Q: The target is a lipocalin-like domain-containing protein from Kitasatospora.

Target sequence: MPAGSFDGHPLFGWVARSGNRCLGSPELPWSTCAGAGSGPLSAGPSLWTGSAAMFSGHWELTFRTDRERVTGVSCGALPVHVYELGSERLAGGTRRYYALEEPFAVVGPLVAAVVRDGDGTVGAEPLDELVPAVVPGAVARRC

Starting minibinder: GEEELIEKAEKVADEIDELLDSDDVEENFEEIQQKRFELFEVVDAIEDEEIKEKLKEKQRKLFFKLVDEMSIGPYYQIQ

Predicted complex (target, then binder):
């Protein structure tokens, strides 16, 4: 299970009345909500919602996987914090929802380490180059 | 001054609370979050530790009120 804290602060998840899956903390000013995704199962990670790193340099990217469990995300040698927001059991497999969160904009190729449902094989999945544009004024970390 | 920071923090907290009492909490999510950022910045600037801690407790209560008003079920701590 991914760790349940961000910079030492407890994280909480909830499902909004709209179906949006949310993540936040009583000790942090930000909360992230991303819309429930629909659509056919896919072979690899897909962007669930865009992300927007907004306040105080906070950066995020939300995505989902089908039939894969993410065990970590990296950009080159830079590990990136990843949190599981929840999952759904669909007819063809489990859909899982994730958020990447950092206090700096991550600039570079993101790769998710995964374990595939069914046979447990390990793999590496590029997260799409759909990483959102850098927020003006945000501190960037290149990898 | 510090008295002005305290007054601003209390005003912003009240504005958040009013938005949380509305029927449209999720529709106002972005405005609520902008005000929460403002509240955190003002409270961080307050030097009186007793007052700061009291306002941080208010911040925590406002967060859980936001969750309660938005949720269709129980919230959970991320493991």
């Amino acid at each position: 299970m991914p760790a349940g804290s961000f910079d030492g602060h407890p994280l909480f998840g909830w499902v909004a009345r709209s179906g949006n899956r949310c993540l936040g903390s009583p000790e942090l000013p930000w909360s992230t909500c991303a819309g429930a995704g629909s659509g056919p199962l896919s072979a690899g990670p897909s962007l669930w919602t865009g992300s927007a790193a907004m306040f105080s340099g906070h950066w995020e990217l939300t995505f989902r996987t089908d039939r894969e469990r993410v065990t970590g995300v990296s950009c080159g040698a830079l590990p990136v914090h990843v949190y599981e927001l929840g999952s759904e059991r669909l007819a063809g497999g489990t859909r899982r929802y994730y958020a990447l969160e950092e206090p700096f904009a991550v600039v570079g190729p993101l790769v998710a380490a995964v374990v595939r449902d069914g046979d447990g094989t390990v793999g590496a999945e590029p997260l799409d180059e759909l990483v959102p544009a850098v927020v003006p004024g945000a501190v960037a970390r290149r990898c | 001054g510090e008295e002005e920071l305290i007054e601003k923090a209390e005003k912003v907290a009240d504005e958040i609370d009013e938005l949380l009492d509305s029927d449209d909490v999720e529709e106002n999510f972005e405005e609520i979050q902008q005000k929460r950022f403002e509240l955190f910045e003002v409270v961080d600037a307050i030097e009186d530790e007793e007052i700061k801690e009291k306002l941080k407790e208010k911040q925590r209560k406002l967060f859980f009120k936001l969750v309660d008003e938005m949720s269709i079920g129980p919230y959970y701590q991320i493991q």

A: All the structures and outcomes here are computed, and none has been checked by experiment.

Q: What does V67W do, in the binder's third helix?

A: It makes no real difference to the prediction. Valine and tryptophan both rest against the target's Trp14, so the larger side chain finds no new partner. The parent sequence, meaning the best design so far, stays as it is.

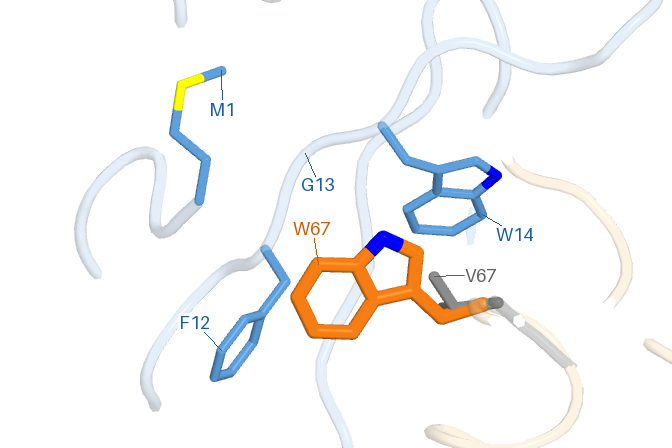
V67W beside target Phe12 and Trp14, with the old side chain gray, the new one orange and target residues blue. Dashes in these pictures mark polar contacts in a single prediction; a bond that most other predictions lack is treated as absent in the text.

Q: How about F63K+V67A+I78L?

A: This comes out far behind, with no reliable placement of the binder. In the parent sequence, binder Phe63 lies against target Phe12, Trp14 and Gly24 through Pro26, Val67 meets Trp14, and Ile78, on the binder's strand, meets Gly4, Leu11, Phe12 and Leu23. Putting a charge in place of the aromatic ring is a plausible cause, but this trial cannot separate the substitutions.

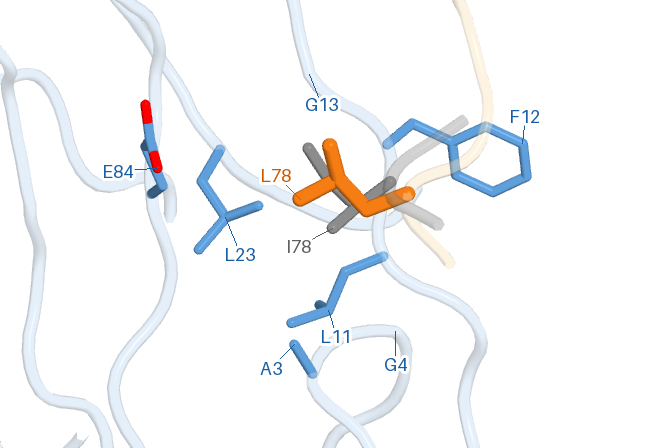
I78L with target Gly4, Leu11, Phe12 and Leu23.

Q: And E26R, in the second helix?

A: It is expected to hurt. Binder Glu26 hydrogen-bonds to target Ser18 and Asn20, whereas arginine finds no lasting partner. Nearby, binder Phe29 loses its hold on target Ser31 and Cys33. These polar groups seem better served by a carboxylate than by a long, positive side chain.

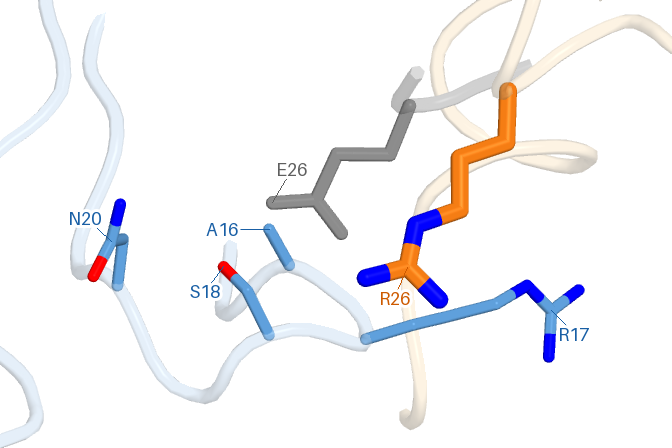
E26R near target Ser18 and Asn20.

Q: What happens with F40Y+I72V+G73E?

A: The modelled interaction is about as strong as before. In the second helix, Tyr40 keeps the ring's contacts with target Glu27, Leu28 and Pro29 and adds a hydrogen bond to the Pro26 backbone. Binder Arg60 also gains a salt bridge to Glu27. In the binder's loop, Val72 retains the backbone bond to target Val15 but stops packing against Val15 and Ala16, while position 73 only grazes the target either way. Gains and losses may cancel, and the set is not kept.

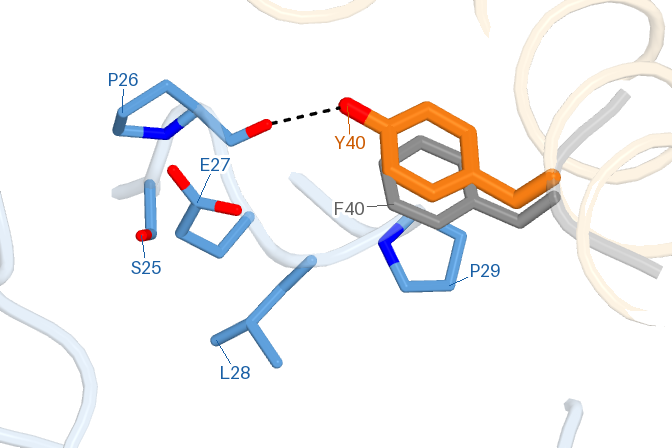
F40Y alongside target Pro26, Glu27, Leu28 and Pro29.

Q: What about F63R, in the third helix?

A: The modelled interaction gets much weaker, and the binder has no dependable position on the target. This substitution alone is enough to do it. The phenylalanine ring covers a largely nonpolar patch formed by target Phe12, Trp14 and Pro26, which probably offers little to compensate for burying a charge.

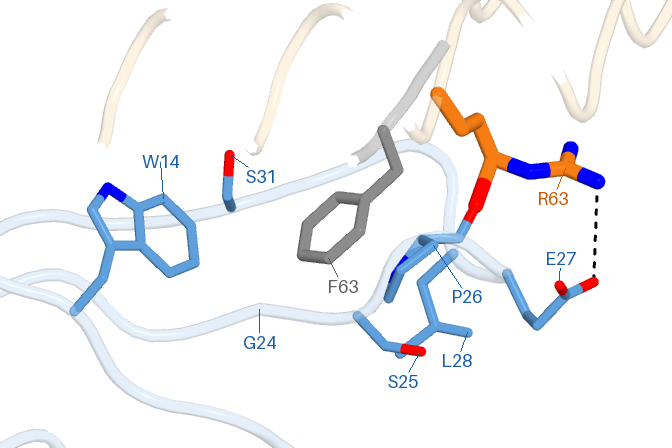
F63R near target Trp14, Gly24, Ser25 and Pro26.

Q: How does E41D+R60F+F63Y fare?

A: It is level by the score, so the parent sequence stands. Binder Tyr63 still covers target Trp14 and Gly24 through Pro26, giving up Phe12 but hydrogen-bonding to the Ser25 backbone. Binder Phe60 lies on target Pro26 as arginine does, and neither acidic residue at 41 has a steady partner. Keeping an aromatic ring at 63 appears to preserve the fit.

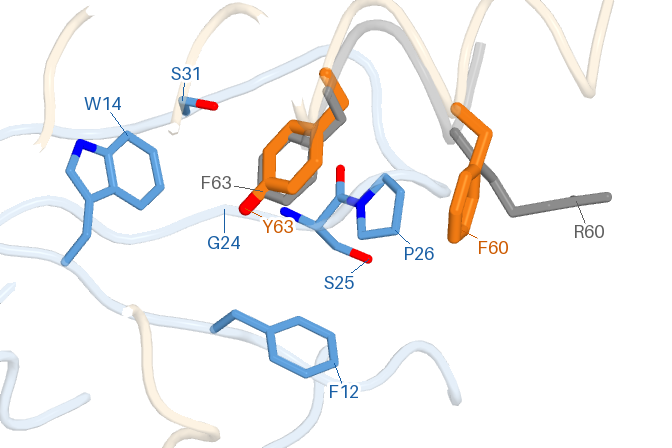
F63Y and R60F around target Phe12, Trp14, Ser25 and Pro26.

Q: And F63N+M70L+Q79N?

A: That combination is far inferior by the score and yields no trustworthy complex. Asparagine is neutral, but probably too small and polar to stand in for binder Phe63. Also replaced are Met70, which lies on target Trp14 at the end of the third helix, and the terminal Gln79, which hardly reaches the target. Losing the ring is the likeliest cause, though it is not isolated here.

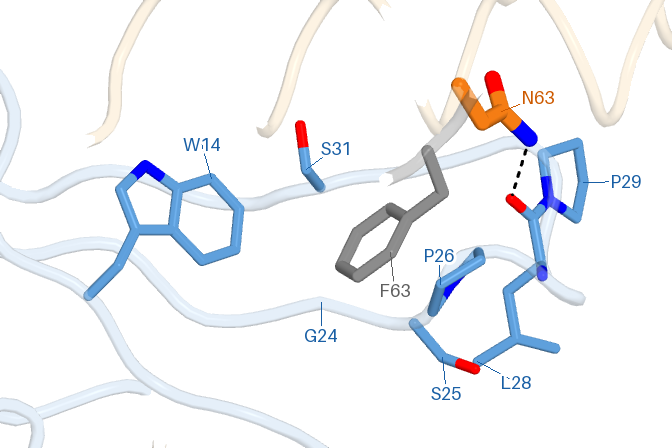
F63N with target Trp14, Gly24, Ser25 and Pro26.

Q: What does I78V do on the binder's strand?

A: The prediction hardly moves. Valine keeps the backbone hydrogen bond to target Leu11 and still nestles against Gly4, Leu11 and Phe12, but no longer reaches Leu23. A slightly smaller hydrophobic residue seems acceptable, although it is not carried forward.

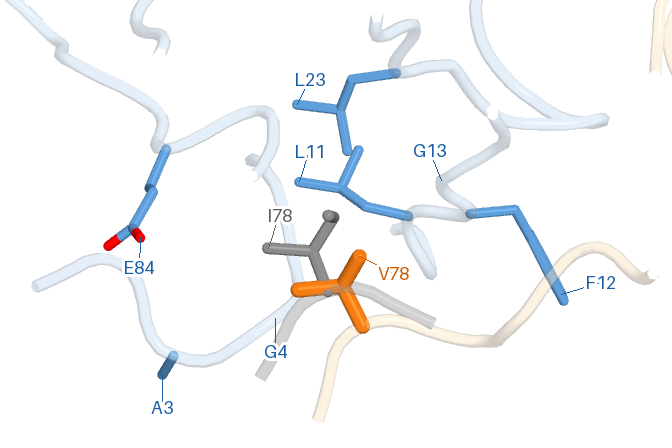
I78V among target Gly4, Leu11, Phe12 and Leu23.

Q: What comes of Q33I+S71A+I78L?

A: It comes out ahead in the prediction and becomes the parent sequence. Binder Leu78 keeps all of isoleucine's contacts and also reaches target Tyr83. In the loop, Ala71 settles against target Trp14, which serine only brushes. In the second helix, Ile33 stays on target Ser31 but cannot make glutamine's hydrogen bond to the Pro29 backbone, and binder Arg36 loses its bonds to Pro29 and Ser31. Better nonpolar packing may outweigh those losses, though no single substitution can take the credit.

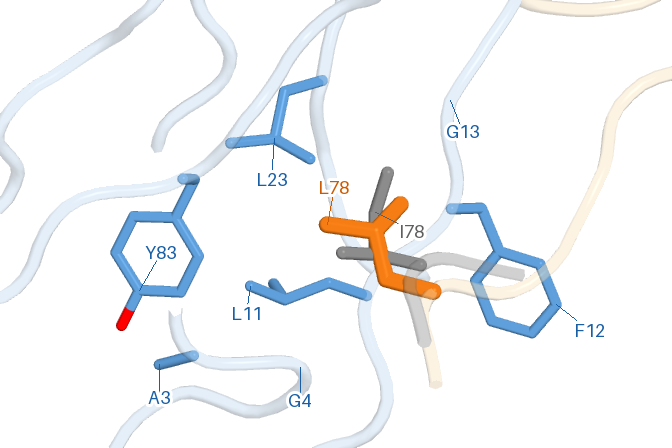
I78L with target Leu11, Phe12, Leu23 and Tyr83.

Q: How does F63K do by itself on this parent sequence?

A: It is expected to hurt badly, leaving the binder without a credible placement. Like arginine, lysine brings a flexible, charged chain to the patch around target Trp14 and Pro26 where a flat ring fits. This suggests that F63K is enough to account for the failure of F63K+V67A+I78L.

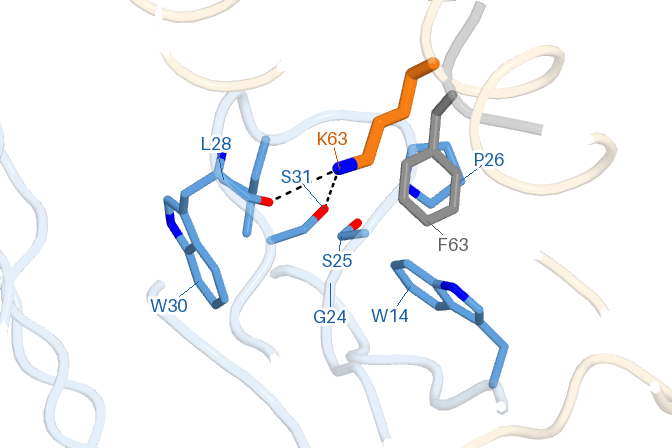
F63K near target Trp14, Gly24, Ser25 and Pro26.

Q: What about F37Q+I72S+Y76R?

A: The design falls behind in the prediction. Binder Phe37, in the second helix, spans target Pro29, Trp30, Phe55, Ser56 and His58, while glutamine touches only Pro29. Binder Ser72 keeps the backbone bond to target Val15 and adds another hydrogen bond there, but loses packing on Val15 and Ala16. On the strand, Arg76 preserves the bonds to the backbones of target Gly13 and Leu85, without tyrosine's packing on Gly13. Each substitution gives up surface contact, so the cost may be shared.

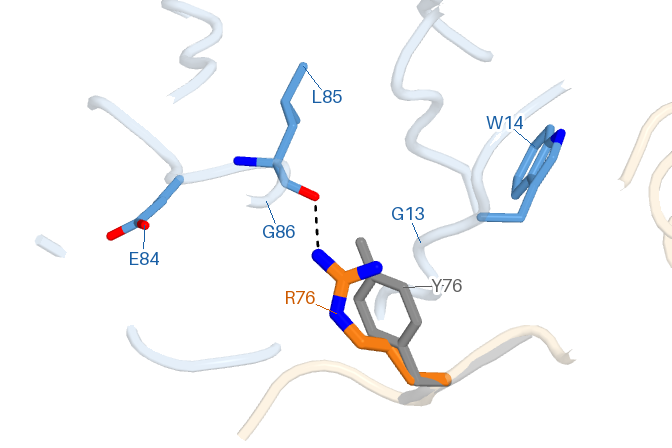
Y76R beside target Gly13 and Leu85.

Q: And Q77K, on the strand?

A: The modelled interaction is essentially unchanged, and the substitution is not kept. Lysine leans on target Phe12 just as glutamine does, probably through the hydrocarbon stretch they share, and its charge finds no partner.

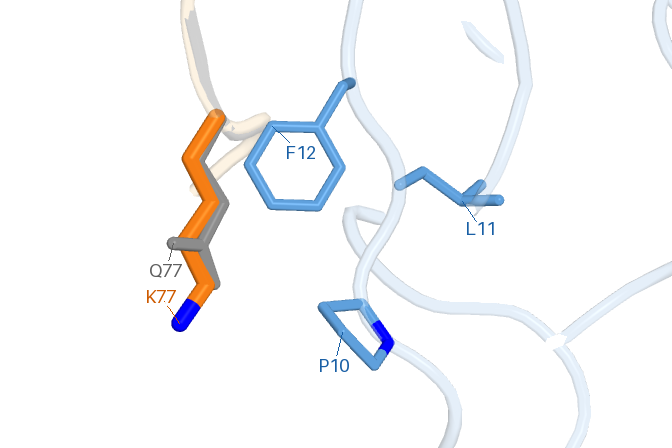
Q77K next to target Pro10, Leu11 and Phe12.

Q: What does I72K do in the loop?

A: The modelled interaction gets stronger, and Lys72 joins the parent sequence. Like isoleucine, it makes a backbone hydrogen bond to target Val15 and lies along Val15, Ala16 and Arg17. Its long chain can evidently supply the packing that valine and serine partly lose, but the unchanged contacts do not explain why it beats isoleucine.

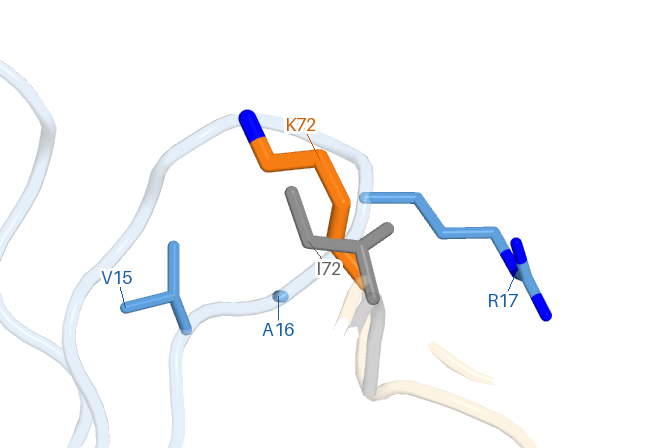
I72K along target Val15, Ala16 and Arg17.

Q: How about Q77E?

A: It is neither superior nor inferior by the score, so Gln77 stays. Glutamate also rests on target Phe12. With neutral, positive and negative side chains performing alike, charge seems to matter little at this binder position.

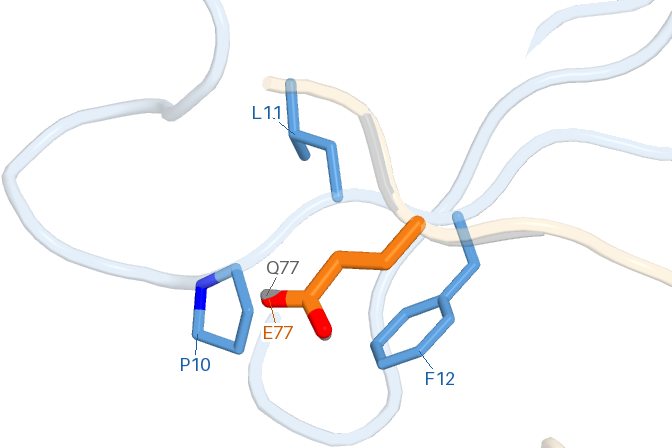
Q77E next to target Pro10, Leu11 and Phe12.

Q: What happens with A71Y, in the loop?

A: It is inferior by the score. Alanine sits against target Trp14, while tyrosine only skims Trp14 and Val15. Further along the binder, Leu78 loses target Phe12 and Tyr83. The ring may be too bulky to tuck in, shifting the loop and the strand that follows.

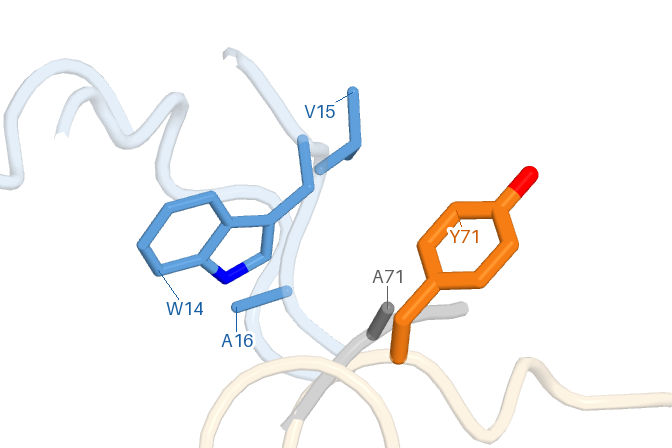
A71Y near target Trp14, Val15 and Ala16.

Q: And F29L+F40V+L78E?

A: The modelled interaction weakens sharply. In the second helix, Leu29 loses target Ser31 and scarcely reaches Cys33, and Val40 keeps Pro29 but loses Glu27 and Leu28. Binder Glu78 retains only target Gly4, giving up the hydrophobic cluster and the backbone bond to Leu11. A carboxylate probably suits that cluster poorly, but the loss of both rings could contribute as well.

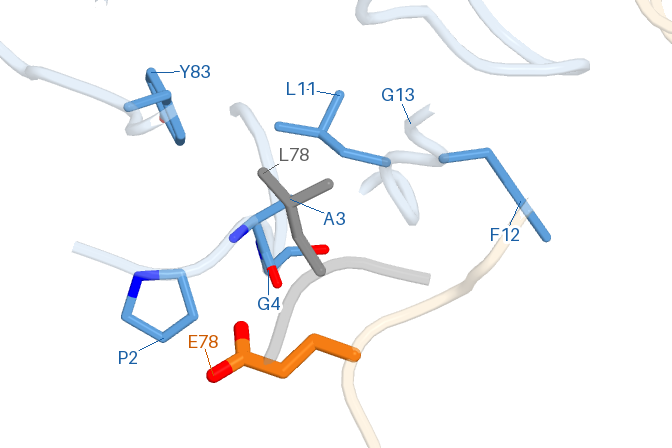
L78E with target Gly4, Leu11, Phe12 and Tyr83.

Q: What does F37L do, in the second helix?

A: It comes out far behind in the prediction. Leucine still touches target Pro29, Phe55 and Ser56, but misses Trp30 and His58. Binder Leu78 also loses target Phe12 and Tyr83, and new backbone contacts at target Pro26 and Gly4 do not make up the difference. Being hydrophobic is apparently not enough here: the site seems to call for a broad aromatic face, which glutamine also lacks.

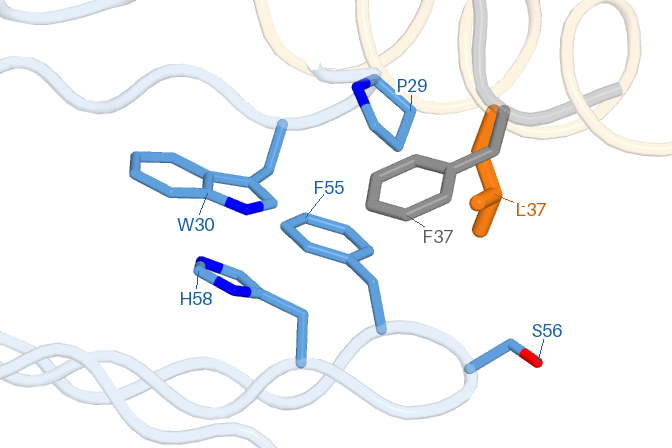
F37L among target Pro29, Trp30, Phe55, Ser56 and His58.

Q: Which design is best overall?

A: The one carrying Q33I+S71A+I72K+I78L, which has a confidently modelled interface and is far superior to the starting design by the score.

Final sequence: GEEELIEKAEKVADEIDELLDSDDVEENFEEIIQKRFELFEVVDAIEDEEIKEKLKEKQRKLFFKLVDEMAKGPYYQLQ

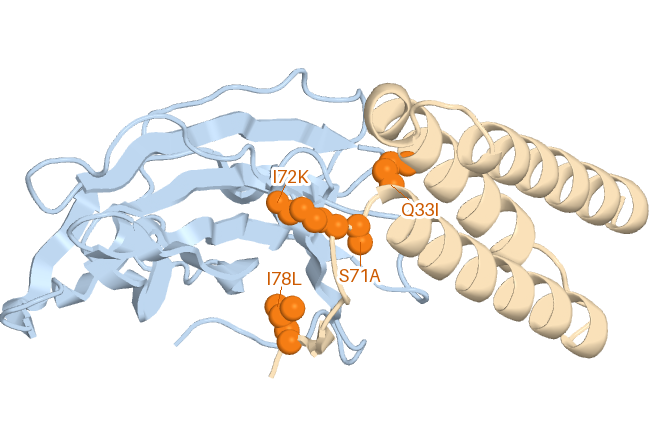
The whole final complex, with the target pale blue, the binder pale orange and side chains that differ from the start as orange spheres.

Q: What does this target want from a binder?

A: The predictions favor aromatic rings at binder positions 63 and 37. Phenylalanine, or apparently tyrosine, suits 63, over target Trp14 and Pro26. Phenylalanine suits 37, against target Trp30, Phe55 and His58. The rings at 29 and 40 look worth keeping, though they are only changed alongside other residues, and glutamate is preferred to arginine at 26, facing target Ser18 and Asn20.

The binder's loop and strand pair with the target backbone through positions 70, 72, 76 and 78. Here the predictions favor a small residue at 71, lysine at 72 and an aliphatic residue at 78, where leucine reaches target Tyr83. Positions 67 and 77 appear more forgiving. The changes to avoid are a charged or small polar residue at 63, a nonaromatic one at 37, a bulky ring at 71 and probably an acidic residue at 78.